The starting design was an 81-residue minibinder against D,D-heptose 1,7-bisphosphate phosphatase from the Parcubacteria group. All structures and binding effects described here were inferred by computation, not observed.

Target sequence: MEKYLILDRDGVLIKDKGYVHKIKDLELLPGVVEGLQKFRDAGYKFIVISNQAGIARGLYTRRDAERFNNKLKAILASDGIVLEKFYYCEHHPDINGRCNCRKPATGLVTKAVEEFEINLSDACFIGDKDCDIELGKNCGGITVLIDSGQYPNSVQPDFKAKNLEHAFELLKNR

Starting design: RRLLRVLESHGFDRDDDFGSARLRLRYRDDGRDREGDVTVIYDEEDDEVFLILPDPRDPNGERVVKLSEDDEDRLERQIRR

Backbone model:
Amino acid sequence: MEKYLILDRDGVLIKDKGYVHKIKDLELLPGVVEGLQKFRDAGYKFIVISNQAGIARGLYTRRDAERFNNKLKAILASDGIVLEKFYYCEHHPDINGRCNCRKPATGLVTKAVEEFEINLSDACFIGDKDCDIELGKNCGGITVLIDSGQYPNSVQPDFKAKNLEHAFELLKNR
Amino acid sequence: RRLLRVLESHGFDRDDDFGSARLRLRYRDDGRDREGDVTVIYDEEDDEVFLILPDPRDPNGERVVKLSEDDEDRLERQIRR
Repeated sequence: MEKYLILDRDGVLIKDKGYVHKIKDLELLPGVVEGLQKFRDAGYKFIVISNQAGIARGLYTRRDAERFNNKLKAILASDGIVLEKFYYCEHHPDINGRCNCRKPATGLVTKAVEEFEINLSDACFIGDKDCDIELGKNCGGITVLIDSGQYPNSVQPDFKAKNLEHAFELLKNR
Repeated sequence: RRLLRVLESHGFDRDDDFGSARLRLRYRDDGRDREGDVTVIYDEEDDEVFLILPDPRDPNGERVVKLSEDDEDRLERQIRR
């Protein structure tokens, strides 16, 4: 039975520099490769779900986001890590109104479940913002906060970790 | 190099030293011939070419395969047509 990580991109895989979309700004966070290798060896598969409101704001295009994500895929593949698929919301409520795909709404997770047959109660939702933790709770999954200190956190996760490698150690010992 | 120029004439979407194009290609995967829409990645910084292919364990998923120099040459010739 395959287990899934539902991963945020910014603040979890890469440093969150705000509206990151340019290749030169791609910077992996410490512990990402080491952590994902450990999760992979433990039988986890990886899905990325992110909010990309910069597209709605006109700061970059869908093609810019896809190109950036392709670079991230290539970097991680060089270390033996497969990101199965990226899902992202291109909307912002102030520009597009309400949508079903912006976290903590569950529309992208629903789509991922249809494509990968994910068991949500066993899935680990890993993010650095309240919306990521709310998403995991809305889906009935296990929630892990990466505590960078960059964002205030008022929603209680199941686990709080320094990085992905630490997240693996916490989840392994549960 | 020649592959980059060929890719540029086929919708190569570049930022800095990295880009990709989505092309319908014949390619080998695990020794099997396949055909389909494939994303070709060219990383100029490291002079490496990758394909994004279906994950054989999960066909709705993807994986990245680095091409050998021989495979790069075959790709270049296919696209030039």

The binder laid its strands across a largely helical, basic surface. Its D13, D43 and E62 formed salt bridges with target R63/R67, K71 and K73, respectively, while its F18 nestled among target I23, R67, N70 and K71. Binder D15 and N60 hydrogen-bonded to the target backbone at I23 and E115, respectively. All substitutions below were in the binder.

## Design 1: R63E

With R63E, predicted binding weakened. Binder R63 had only grazed target V82; glutamate held no lasting contact, and binder V64 lost its packing against target K73. Reversing the charge may have been unfavorable near the target's acidic E84. The starting design remained the reference.

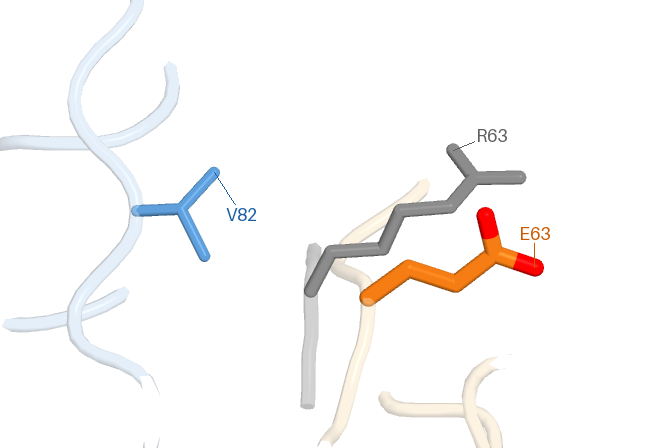
R63E beside target V82, with the old side chain in gray, the new one in orange and the target in blue. Dashes in these pictures mark polar contacts in a single prediction; some don't hold up in repeat predictions, and the text doesn't count them.

## Design 2: N60M

The N60M substitution loosened the modelled grip sharply. This loop asparagine had rested against target E115 and hydrogen-bonded to its backbone. With methionine, the binder could not be placed reliably, so loss of that polar link was only a possible explanation. The reference stood.

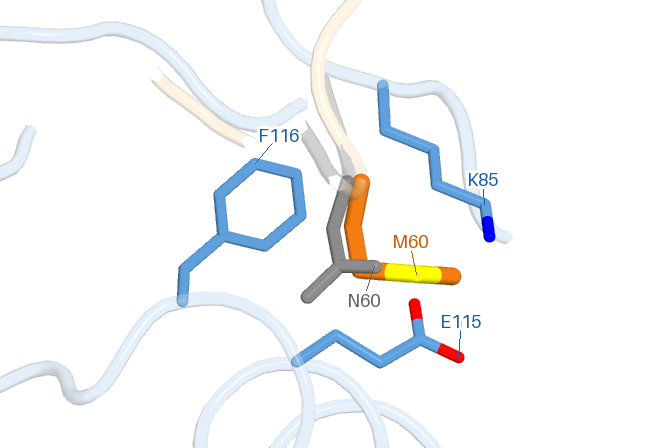
N60M with target K85, E115 and F116.

## Design 3: I41L

With I41L in place, the binder was expected to bind better. Both isomers met target N70 from the third strand. Binder V64 gained contact with target A74, while binder D13 and I52 lost their packing against target R67 and N70, respectively. Moving the side-chain branch outward may have let the sheet settle more comfortably. This design became the reference.

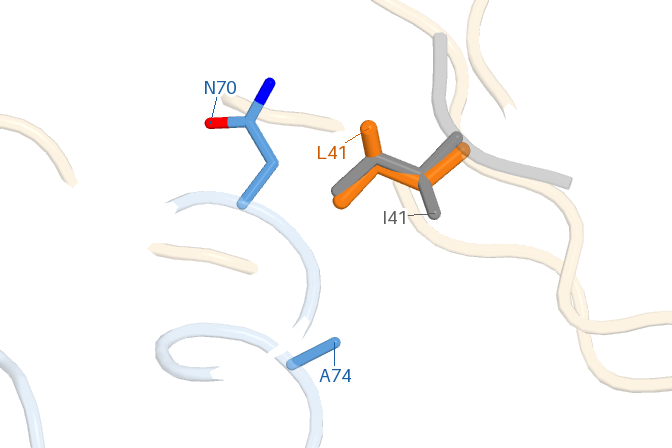
I41L with target N70 and A74.

## Design 4: D29F

With D29F, computed binding declined. Neither residue at this second-strand position engaged the target steadily. Binder R63 gained a salt bridge to target E84 but approached the like-charged target K45. Binder D58 lost its bridge to that lysine, and binder V64 left target A74. The penalty appeared indirect, and the substitution was not kept.

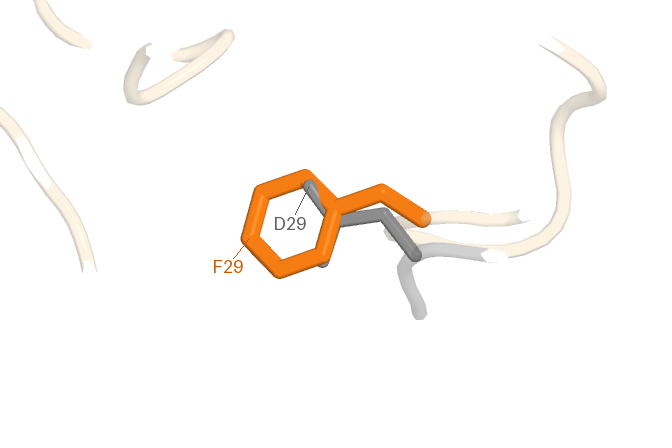
D29F, with no target residue near enough to draw.

## Design 5: F50W

Introducing F50W loosened the predicted hold. Phenylalanine on the fourth strand had touched target A74, and tryptophan also reached target S78. Binder I52 regained target N70, but binder D58 lost its salt bridge to target K45, and binder R63 left target V82. The larger ring may have shifted the sheet at the expense of those contacts. The reference was unchanged.

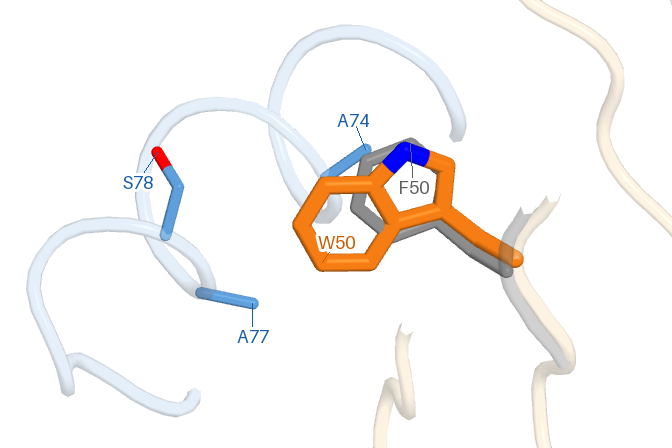
F50W with target A74, A77 and S78.

## Design 6: E69R

Carrying E69R, the binder was predicted to bind about as well as the reference. Neither side chain on the binder's second helix made sustained contact with the target, which probably explained the tolerance for a charge reversal. It was not carried forward.

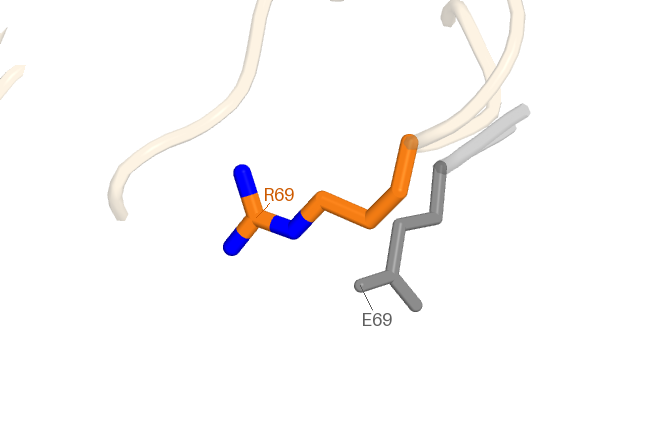
E69R, with no target residue close enough to show.

## Design 7: N60V

With N60V, modelled binding weakened. Valine preserved the packing against target E115 and F116 but lost the hydrogen bond to the E115 backbone; binder R63 also slipped from target V82. Together with N60M, this suggested that a hydrophobic side chain could not stand in for the amide. The reference kept N60.

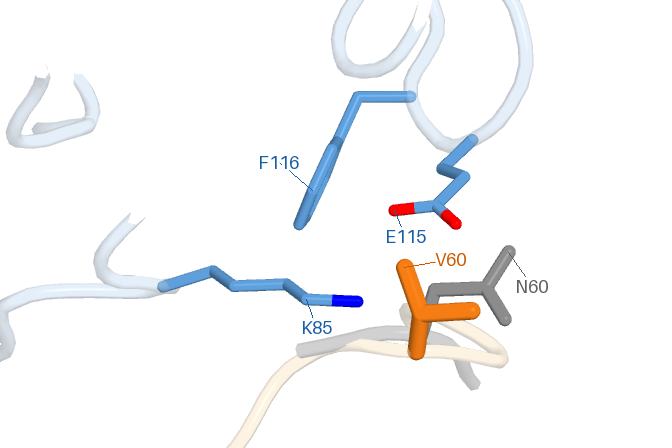
N60V with target K85, E115 and F116.

## Design 8: S20F and D58N

The paired substitutions S20F and D58N tightened the predicted grip. On the second strand, serine had lacked a steady partner, whereas phenylalanine lay against target R63, E66 and R67, whose side-chain carbons can support a ring.

In the loop, D58N exchanged a salt bridge with target K45 for a hydrogen bond to the target's E115 backbone. It also removed a negative charge near target E84 while keeping contact with target F116. Binder R63 lost its packing against target V82, as did binder V64 against target K73 and A74. Either substitution could have helped, but neither was tested alone. Both entered the reference.

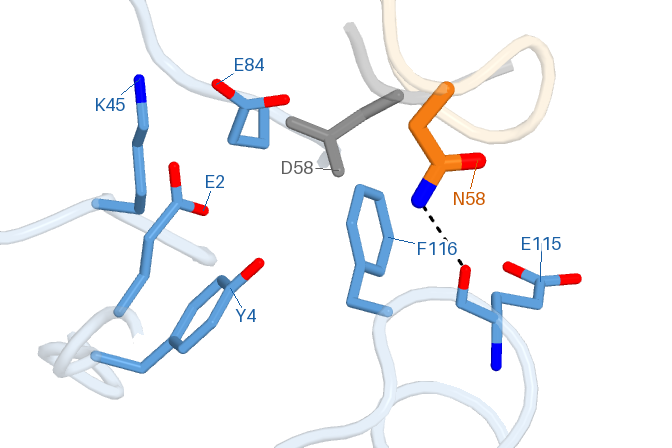
D58N with nearby target residues, including K45, E84, E115 and F116.

## Design 9: A21V

With A21V in place, the binder was expected to bind more strongly. Neither residue contacted the target consistently, so the interface offered no explanation. Valine favors β-structure and may have steadied the second strand, which carried binder F18 and F20. This design became the reference.

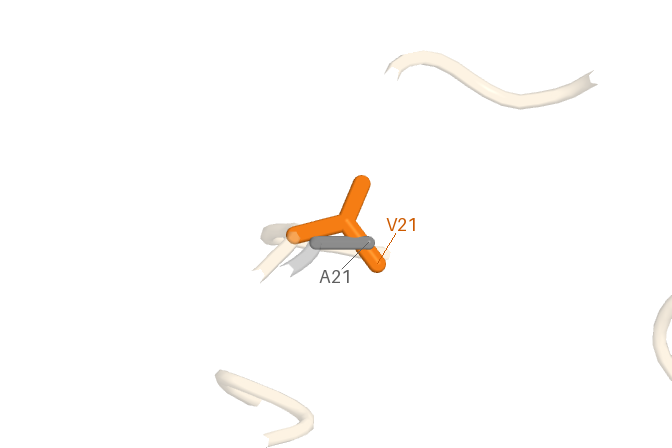
A21V, with no target residue near enough to draw.

## Design 10: I52E

With I52E, predicted binding fell. Isoleucine on the fourth strand had only brushed target N70 and K73. Glutamate formed a salt bridge with that lysine, which binder V64 now also touched. The bridge may not have repaid the cost of drawing a carboxylate partly out of water. The reference retained I52.

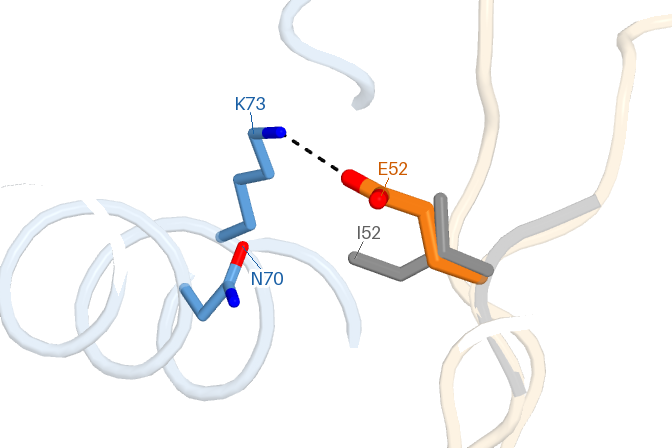
I52E with target N70 and K73.

## Design 11: L41F

The L41F substitution greatly loosened the computed hold. Phenylalanine kept leucine's contact with target N70 and added target A74. Binder I52 and V64 gained packing against target N70 and K73, respectively, but binder D16 lost target I23. The ring may have been too bulky for the sheet to seat well, and the reference kept leucine.

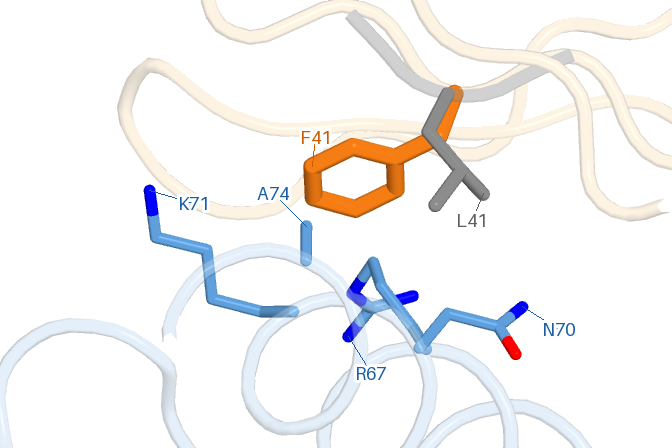
L41F with target R67, N70, K71 and A74.

## Design 12: D29F

With D29F placed in the current reference, the binder was predicted to bind better. Position 29 again had no stable target contact before or after, although binder I52 gained packing against target N70. The opposite result in design 4 had come before S20F, D58N and A21V, suggesting a dependence on background that the contacts did not clearly explain. This time the substitution was carried forward.

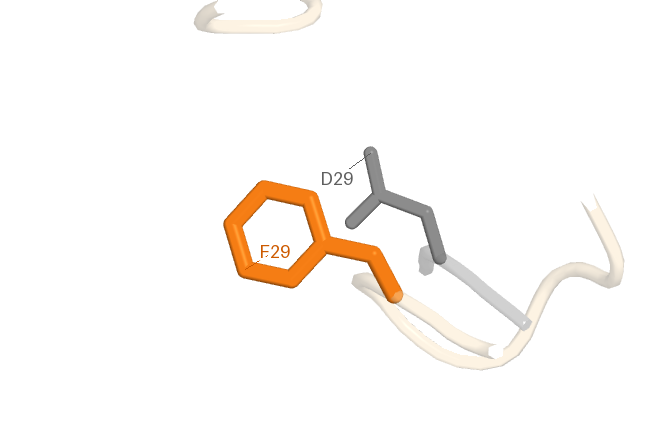
D29F, with no target residue close enough to show.

## Design 13: D15W

With D15W, modelled binding weakened severely. Aspartate on the first strand had hydrogen-bonded to the backbone of target I23 and fitted against target I23 and R67. Tryptophan yielded no trustworthy binding arrangement, perhaps because it replaced a compact polar anchor with a large ring. The reference stood.

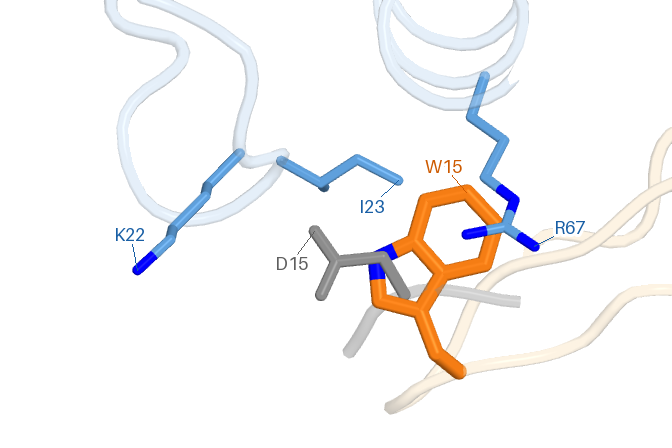
D15W with target K22, I23 and R67.

## Design 14: F18Y

Introducing F18Y loosened the expected grip. Tyrosine kept phenylalanine's contacts with target I23, R67 and K71 but lost target N70. Binder V64 gained target K73, while binder D15 lost both its hydrogen bond and its packing with target I23. Accommodating the hydroxyl may have disturbed this neighboring anchor. The reference kept F18.

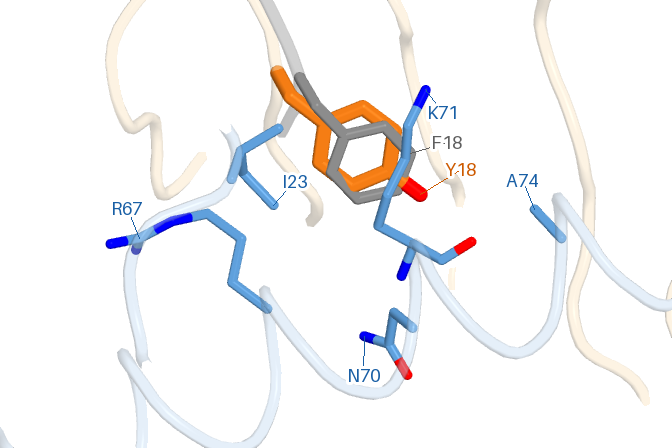
F18Y with target I23, R67, N70, K71 and A74.

## Design 15: F20L

Carrying F20L, the binder was predicted to bind about as well as before. Leucine retained target E66 and R67 and traded target R63 for N70. Binder V64 gained target K73, while binder I52 lost target N70. An aromatic ring therefore seemed dispensable here, though the reference kept F20.

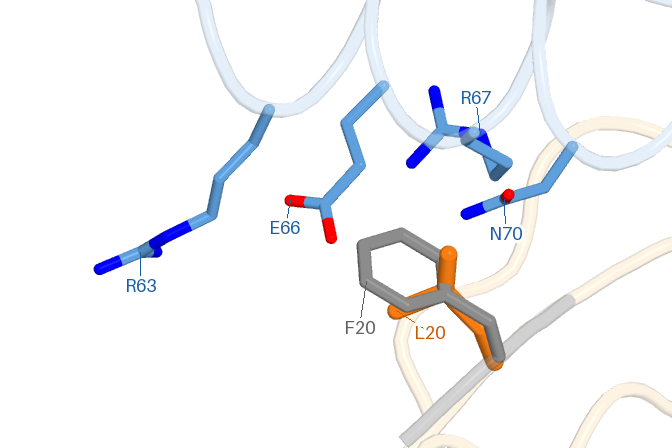
F20L with target R63, E66, R67 and N70.

## The resulting binder

Design 12 was the best overall. It combined S20F, A21V, D29F, I41L and D58N, and was predicted to bind far better than the starting design, with a confidently modelled interface.

Final sequence: RRLLRVLESHGFDRDDDFGFVRLRLRYRFDGRDREGDVTVLYDEEDDEVFLILPDPRNPNGERVVKLSEDDEDRLERQIRR

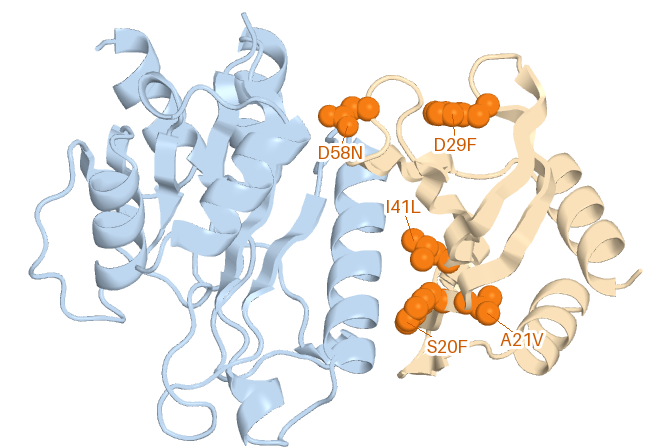
The final complex, with the target in pale blue, the binder in pale orange and side chains that differ from the start as orange spheres.

## What the predictions favored

Along the target helix spanning R63 to S78, the predictions favored closely fitted hydrophobic binder residues: phenylalanine at 18 and 50, phenylalanine or leucine at 20, leucine at 41 and isoleucine at 52. Binder D13, D43 and E62 supplied acidic partners for the helix's basic residues, although none was varied.

They also favored compact polar side chains that reached the target backbone, with binder D15 bonding to target I23, and binder N58 and N60 to target E115. The benefit of N58 was never separated from that of F20. Away from the interface, binder V21 was favored, and F29 only in the later background.

The substitutions to avoid were those that added bulk at binder positions 15, 18, 41 or 50, placed glutamate at 52 or 63, or made 60 hydrophobic. Several of these created new contacts and still lowered predicted binding.